# An antibody Fv against a fibronectin type-III domain of receptor-type tyrosine-protein phosphatase F

Target domain, from mouse: QPADFQANAESDTRIQLSWLLPPQERIVKYELVYWAAEDEGQQHKVTFDPTSSYTLEDLKPDTLYHFQLAARSDLGVGVFTPTVEARTAQS

Starting antibody: VH: QVQLVQSGAEVKKPGASVKVSCKGSGYTFGNSELHWVRQAPGQRLEWIGEILPNSGVAKYNQKFKGRVTLTVDISASTAYMELSSLRSEDTAVYYCAREDYSGDPGLDIWGQGTLVTVSS VL: DVVMTQSPLSLPVTPGEPASISCRSSQSLSPPNAPDQLNWYLQKPGQSPQLLIYGASKLFSGVPDRFSGSGSGTDFTLKISRVEAEDVGVYYCMQVLFFPFTFGQGTKVEIK

Computed backbone of the complex, before any changes:
């Protein structure tokens, strides 16, 4: 699982996610699952190329979001992180 | 050479269970997601769920509300879908399909399908 | 669940002519900094589905370049520049952003 996975609100509609890239694993993709806490039934899955950060945009203001991240390597999808959360700012 | 081969057709009575197998060959089974999709006669494709073979973690379409269980025997390169409390509307062709994480996104390899018929 | 709506549901074509299939989703399929999460499949008569397009517009390996995908957000289009007899079957769009993943009704392409 990705190390030091963190979420920080950048604005009322944006949250930046960050983590550490493992130097010895060949990461092929990352998988992100996220949802608003008030709408747990509407989860999203995003797959993206290797990087150490990802910024979500067009989020609802003053809303608590939950995030889980997993690395995909030559051996398949790794363990998802524990849930990390952040709240967007008020408008 | 990359293929998914499913178990044969089944005829079941309402209330029974069915377990469909899906064996992968020609690739490393743990390097992909495995999805299950069904198609009732004359109907659209319907996603049942997905499983990550290495962790055994599954996600399910809530329409099936605990009637479906997805499992994997990684050492046999075989996935299983078990559907319980069968009803006549469960009559369908059931497919397994993979998304290869070393290649392009999407369900690139599909099994041949398994017809499950539920009749009284 | 996200509702995927295709039109037309039946598309009779003459070989050599173009074809166009529309797919609309009830919610935007555009995540930040990633392709639209919309795939297209063809199910030929008696066969399992096969992947044609991923990421709304990206051609899957081995698929003929007469197929193309376009659109973003909620409106997507699959085009066949010159239909061939082997292109008959049912075409499905599939959204892969929101659980549960959902398919359109299908568009049956047949030779008239």
């Amino acid at each position: 699982q990705p190390a030091d996975f963190q979420a920080n609100a950048e604005s009322d509609t944006r949250i930046q996610l960050s983590w550490l890239l493992p130097p010895q694993e060949r990461i092929v993709k990352y998988e992100l699952v996220y949802w608003a806490a008030e709408d747990e039934g509407q989860q999203h899955k995003v797959t993206f190329d290797p990087t150490s950060s990802y910024t979500l945009e067009d989020l609802k203001p003053d809303t608590l979001y939950h995030f889980q991240l997993a690395a995909r390597s030559d051996l398949g999808v790794g363990v998802f992180t524990p849930t990390v959360e952040a709240r967007t700012a008020q408008s | 050479q990359v293929q998914l081969v499913q178990s044969g057709a089944e005829v079941k009575k309402p209330g029974a269970s069915v377990k469909v197998s899906c064996k992968g060959s020609g690739y490393t089974f743990g390097n992909s997601e495995l999805h299950w999709v069904r198609q009732a006669p004359g109907q659209r494709l319907e996603w049942i769920g997905e499983i990550l073979p290495n962790s055994g973690v599954a996600k399910y379409n809530q329409k099936f509300k605990g009637r479906v269980t997805l499992t994997v025997d990684i050492s046999a390169s075989t996935a299983y879908m078990e559907l319980s409390s069968l009803r006549s509307e469960d009559t369908a062709v059931y497919y397994c399909a993979r998304e290869d994480y070393s290649g392009d996104p999407g369900l690139d390899i599909w099994g041949q399908g398994t017809l499950v018929t539920v009749s009284s | 669940d996200v509702v995927m709506t295709q039109s037309p549901l039946s598309l009779p074509v003459t070989p050599g002519e173009p074809a166009s299939i529309s797919c609309r989703s009830s919610q935007s399929l555009s995540p930040p900094n990633a392709p639209d999460q919309l795939n297209w499949y063809l199910q030929k008569p008696g066969q399992s589905p096969q992947l044609l397009i991923y990421g709304a517009s990206k051609l899957f390996s081995g698929v003929p370049d007469r197929f193309s995908g376009s659109g973003s957000g909620t409106d997507f289009t699959l085009k066949i520049s010159r239909v061939e007899a082997e292109d008959v079957g049912v075409y499905y769009c599939m959204q892969v952003l929101f659980f549960p993943f959902t398919f359109g009704q299908g568009t049956k392409v047949e030779i008239k």

Residues are numbered sequentially along each chain, without an antibody numbering scheme. On the target, the site includes the strand from His44 to Phe48, a loop from Asp74 to Val79, and the charged residues Lys29, Glu31 and Arg72. Initially, the light chain pairs its backbone with target Gln43 and Lys45, while the heavy chain meets the loop and forms salt bridges to that lysine. All structures and binding effects here come from computed models of the complex, not from measurements. Each variant is compared with the parent, the best design so far.

Variant 1. Heavy Gly30Leu and Lys59Thr alter residues that graze the target loop and target Gln43, respectively. Light Leu97Asp replaces a leucine that rests on target His44 and pairs backbones with Lys45. The predicted effect is negative, and the parent stays. No reliable pose emerges; burying a charge beside the paired backbones may be costly, but the changes cannot be separated.

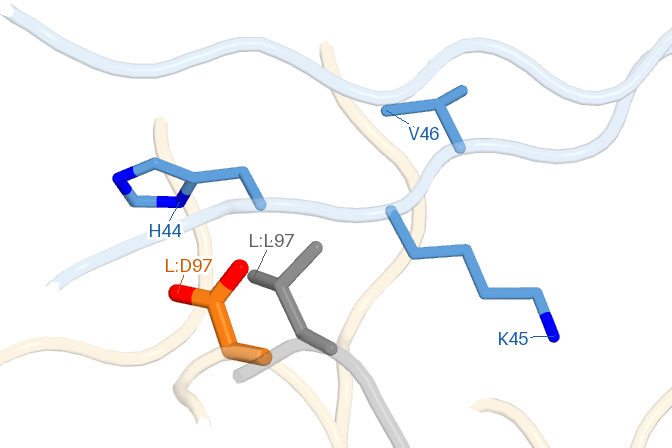
Light Leu97Asp beside target His44, Lys45 and Val46, with the old side chain gray, the new one orange and target residues blue. These views use one predicted model apiece and draw its polar contacts as dashes; a bond that most other predictions lack is treated as absent in the text.

Variant 2. Heavy Asn31Leu replaces an amide that hydrogen-bonds to the backbone of target Asp74 and Gly76 and touches Leu75. Predicted binding is about the same, so the change is dropped. Leucine lies against target Asp74 and Leu75, and this packing may offset the lost hydrogen bonds.

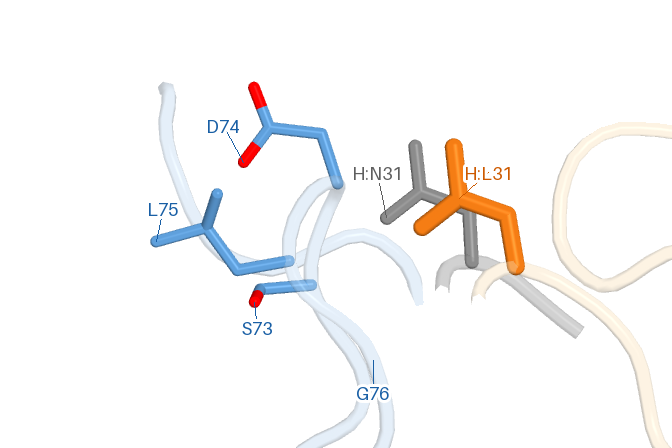
Heavy Asn31Leu with target Ser73 through Gly76.

Variant 3. Heavy Ser102Leu and Gly103Arg alter residues with no lasting target contact. They accompany light Pro31Leu, where proline touches target Val46, and light Phe99Glu, where phenylalanine lies against target Lys45 and pairs backbones with Gln43. This variant is expected to be a weaker binder and is discarded. Its placement is uncertain, though disturbed light-chain packing is a plausible cause.

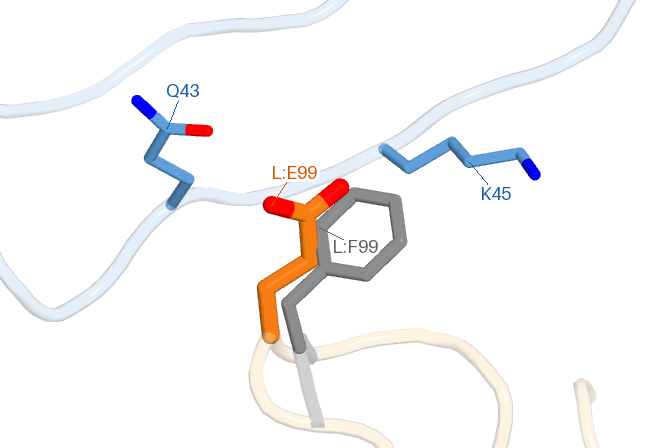
Light Phe99Glu with target Gln43 and Lys45.

Variant 4. Heavy Leu52Val shortens a side chain that sits against target Val77. The predicted effect is neutral, and leucine stays. Valine makes no consistent contact, which suggests that leucine's hydrophobic contact contributes little.

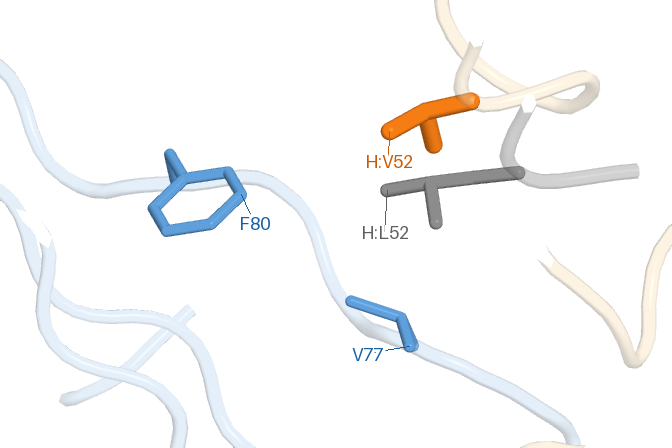
Heavy Leu52Val with target Val77 and Phe80.

Variant 5. Light Pro31Leu, now alone, replaces the proline touching target Val46. A weaker binder is expected, so the parent is kept. The model cannot place the antibody with confidence. Leucine may be too bulky for this spot, and it could account for some of the loss in variant 3.

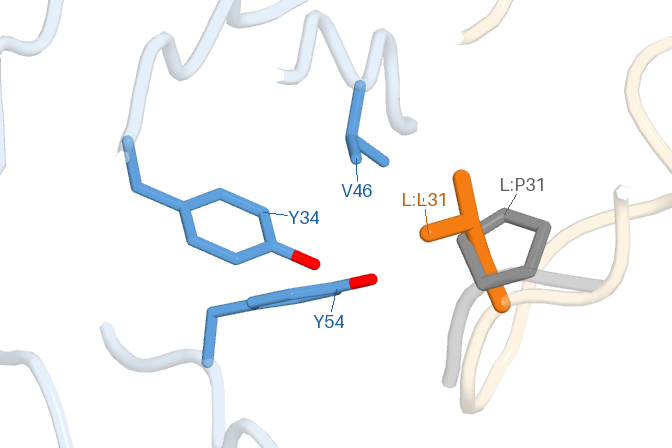
Light Pro31Leu laid onto the parent's pose, with target Tyr34, Val46 and Tyr54.

Variant 6. Heavy Leu52Asn puts a polar side chain of similar size in place of the leucine on target Val77. The predicted effect is positive, and this becomes the parent. Asparagine keeps that contact, heavy Glu33 joins it, and heavy Asn54 moves its hydrogen bond from the backbone of target Leu75 to that of Val77. Some contacts with target Asp74 and Arg72 are lost. The benefit may come from a resettling of the heavy loops.

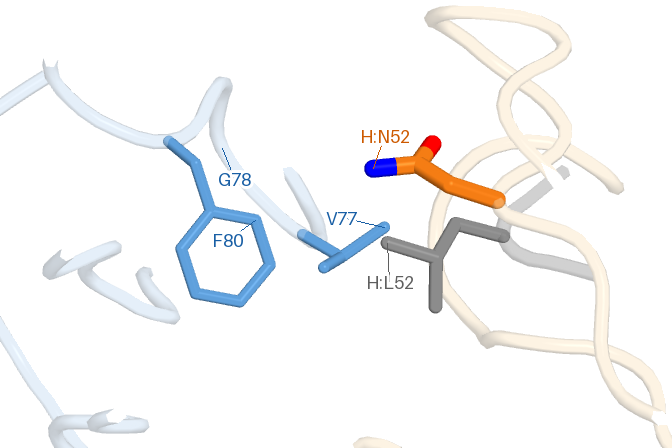
Heavy Leu52Asn with target Val77, Gly78 and Phe80.

Variant 7. Heavy Asn54Leu replaces the amide now bonded to the backbone of target Val77. The variant is expected to be a weaker binder and is set aside. Leucine only brushes that valine, and its side chain cannot form a hydrogen bond, which probably explains the loss.

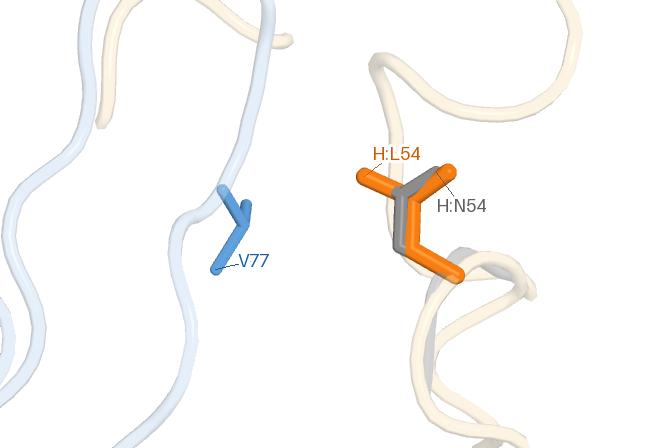
Heavy Asn54Leu with target Val77.

Variant 8. Heavy Asn31Ser, Tyr101Leu and Gly103Lys come with light Pro32Leu. In the parent, the asparagine touches target Gly76, the tyrosine hydrogen-bonds to the backbone of target Ser73 and Asp74, and the glycine grazes target Lys29. The proline contacts target Glu57 and bonds through its backbone to target Tyr54. The predicted effect is strongly negative, and nothing is kept. Without a trustworthy pose, the loss cannot be traced to any one change.

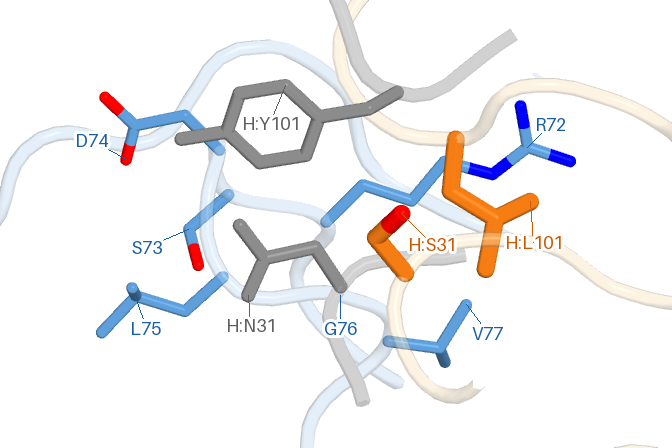
Heavy Tyr101Leu and Asn31Ser with target Arg72 through Val77.

Variant 9. Heavy Tyr101Arg and light Pro32Gly alter the same tyrosine and proline, while light Phe101Ile replaces a ring lying against target Lys45. A much weaker binder is expected, and the parent stands. No dependable complex is predicted. A positive charge near target Arg72, a floppier light loop and the missing ring could each contribute.

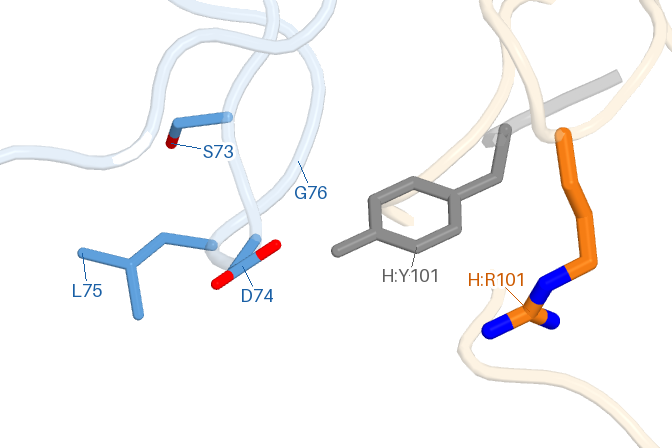
Heavy Tyr101Arg with target Ser73 through Gly76.

Variant 10. Light Phe101Asp alone exchanges the ring against target Lys45 for a carboxylate. The predicted effect is strongly negative, so phenylalanine stays. The pose is unresolved, but that lysine already has acidic partners on the heavy chain. It probably needs a nonpolar surface along its side chain more than another charge.

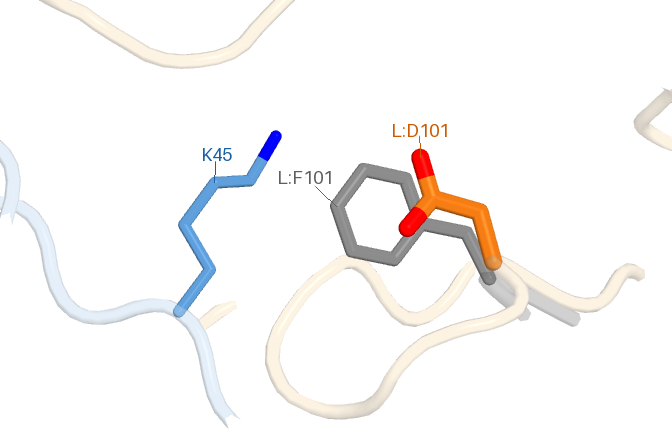
Light Phe101Asp with target Lys45.

Variant 11. Heavy Gly30Thr adds a side chain where glycine skims target Gly76 and Val77. Heavy Tyr101His replaces the tyrosine bonded to target Ser73 and Asp74, and light Phe98Val replaces a ring on target His44. This is expected to be a stronger binder, and all three carry forward. Threonine forms a backbone-to-backbone hydrogen bond with target Val77, valine contacts target Gln42 and His44, and histidine only grazes target Arg72. The new contacts may together outweigh those the tyrosine made.

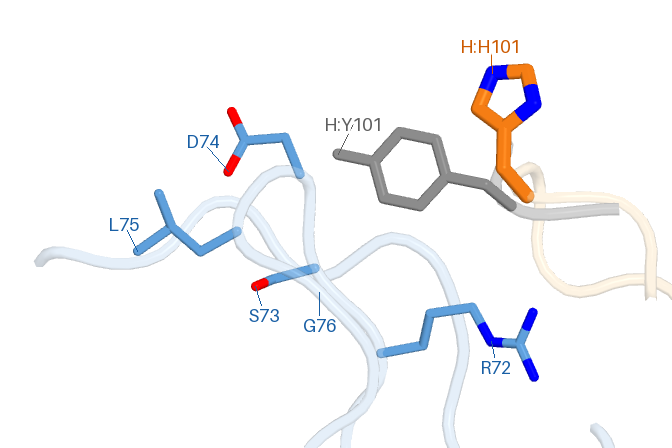
Heavy Tyr101His with target Arg72 through Gly76.

Variant 12. Heavy Glu33Met replaces an acid salt-bridged to target Lys45 and Arg72, and heavy Asp104Tyr one bridged to target Lys29. Light Pro32Val alters the contact with target Tyr54 and Glu57, and light Val98Asn that with target Gln42 and His44. The variant is expected to be a much weaker binder and is rejected. Valine preserves the proline's contacts, methionine touches target Val77, and tyrosine and asparagine hydrogen-bond to target Asp49 and His44, respectively. The lost salt bridges are the likeliest cause, though they are not tested separately.

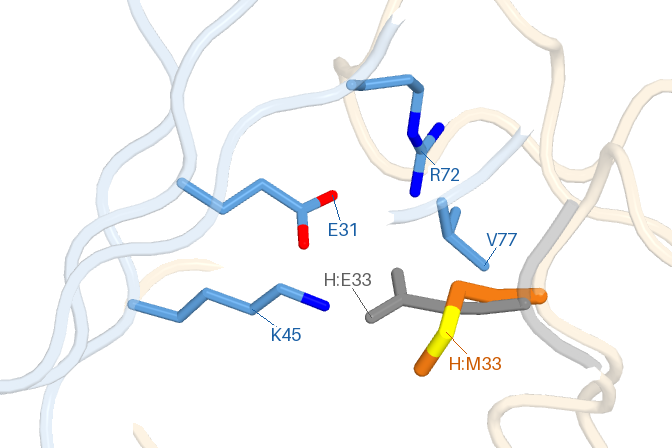
Heavy Glu33Met with target Glu31, Lys45, Arg72 and Val77.

Variant 13. Light Val96Met lengthens a side chain that scarcely reaches target Lys45. The predicted effect is positive, making this the parent. Methionine's contact is just as marginal and does not explain the gain. Elsewhere, heavy His101 gains hydrogen bonds to target Arg72 and Ser73, so the effect may be indirect.

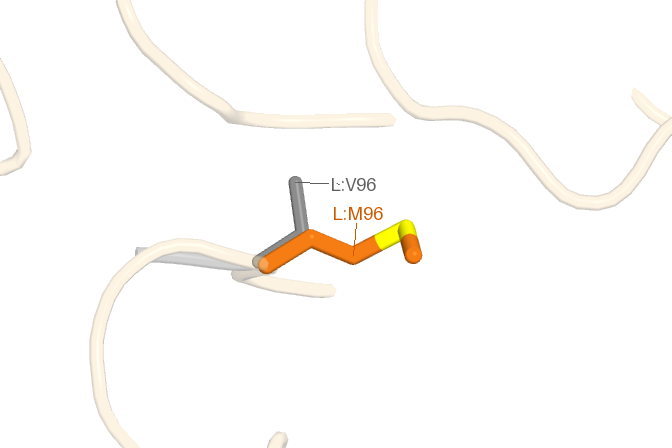
Light Val96Met, with no target residue near enough to be drawn.

Variant 14. Heavy Asn31Glu and Ser55Ile alter residues in faint contact with the target loop. Light Pro31Ala and Ala34Val alter those resting on target Val46 and Phe48, respectively. A stronger binder is expected, and all four are kept. Glutamate bonds through its backbone to target Arg72, and isoleucine covers target Gly78 and Val79. Alanine retains the contact with target Val46, while valine reaches both Val46 and Phe48. Broader hydrophobic packing is a plausible reason, although no change can be credited alone.

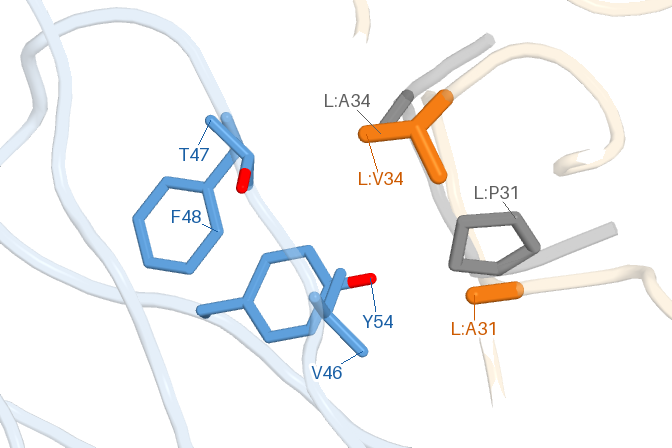
Light Ala34Val and Pro31Ala with target Val46, Thr47, Phe48 and Tyr54.

Variant 15. Heavy Glu31Thr and Asn54Ile replace residues hydrogen-bonded to target Arg72 and Val77, respectively, and light Leu97His replaces the leucine beside target His44 and Lys45. Predicted binding is essentially unchanged, and the parent remains. Histidine adds a hydrogen bond to the target Lys45 backbone and threonine touches target Leu75, but isoleucine hardly meets the loop, and two salt bridges to the lysine disappear. Gains and losses may cancel.

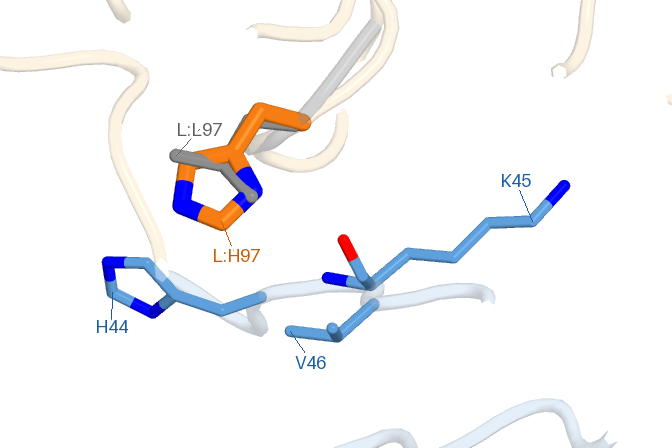
Light Leu97His with target His44, Lys45 and Val46.

The best design overall is variant 14, which is expected to be a much stronger binder than the start and has a confidently modelled interface. It carries heavy Gly30Thr, Asn31Glu, Leu52Asn, Ser55Ile and Tyr101His, with light Pro31Ala, Ala34Val, Val96Met and Phe98Val.

Final antibody: VH: QVQLVQSGAEVKKPGASVKVSCKGSGYTFTESELHWVRQAPGQRLEWIGEINPNIGVAKYNQKFKGRVTLTVDISASTAYMELSSLRSEDTAVYYCAREDHSGDPGLDIWGQGTLVTVSS VL: DVVMTQSPLSLPVTPGEPASISCRSSQSLSAPNVPDQLNWYLQKPGQSPQLLIYGASKLFSGVPDRFSGSGSGTDFTLKISRVEAEDVGVYYCMQMLVFPFTFGQGTKVEIK

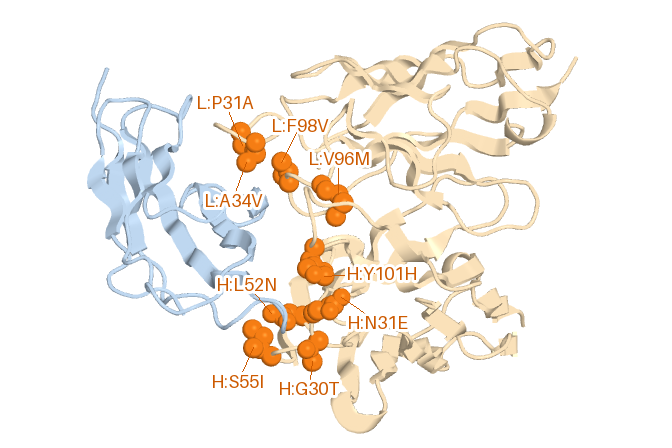
The final complex, with the target pale blue, the antibody pale orange and side chains that differ from the start as orange spheres.

The predictions favor a binder that surrounds target Lys45 with acids at heavy 33, 50 and 99 and keeps the phenylalanines at light 99 and 101. Along that stretch of the target, they favor backbone pairing through light 97 and 99, with modest nonpolar side chains at light 31, 34 and 98. Methionine is preferred to valine at light 96, for unclear reasons.

At the target loop, the models favor hydrogen bonds to the backbone from heavy Thr30, Asn52 and Asn54, with a hydrophobic residue at heavy 55 over target Val79. The clearest things to avoid are aspartate at light 101 and leucine at light 31 or heavy 54. Removing the acids at heavy 33 and 104, or adding acids at light 97 or 99, also looks unfavorable, though that evidence comes only from combined changes.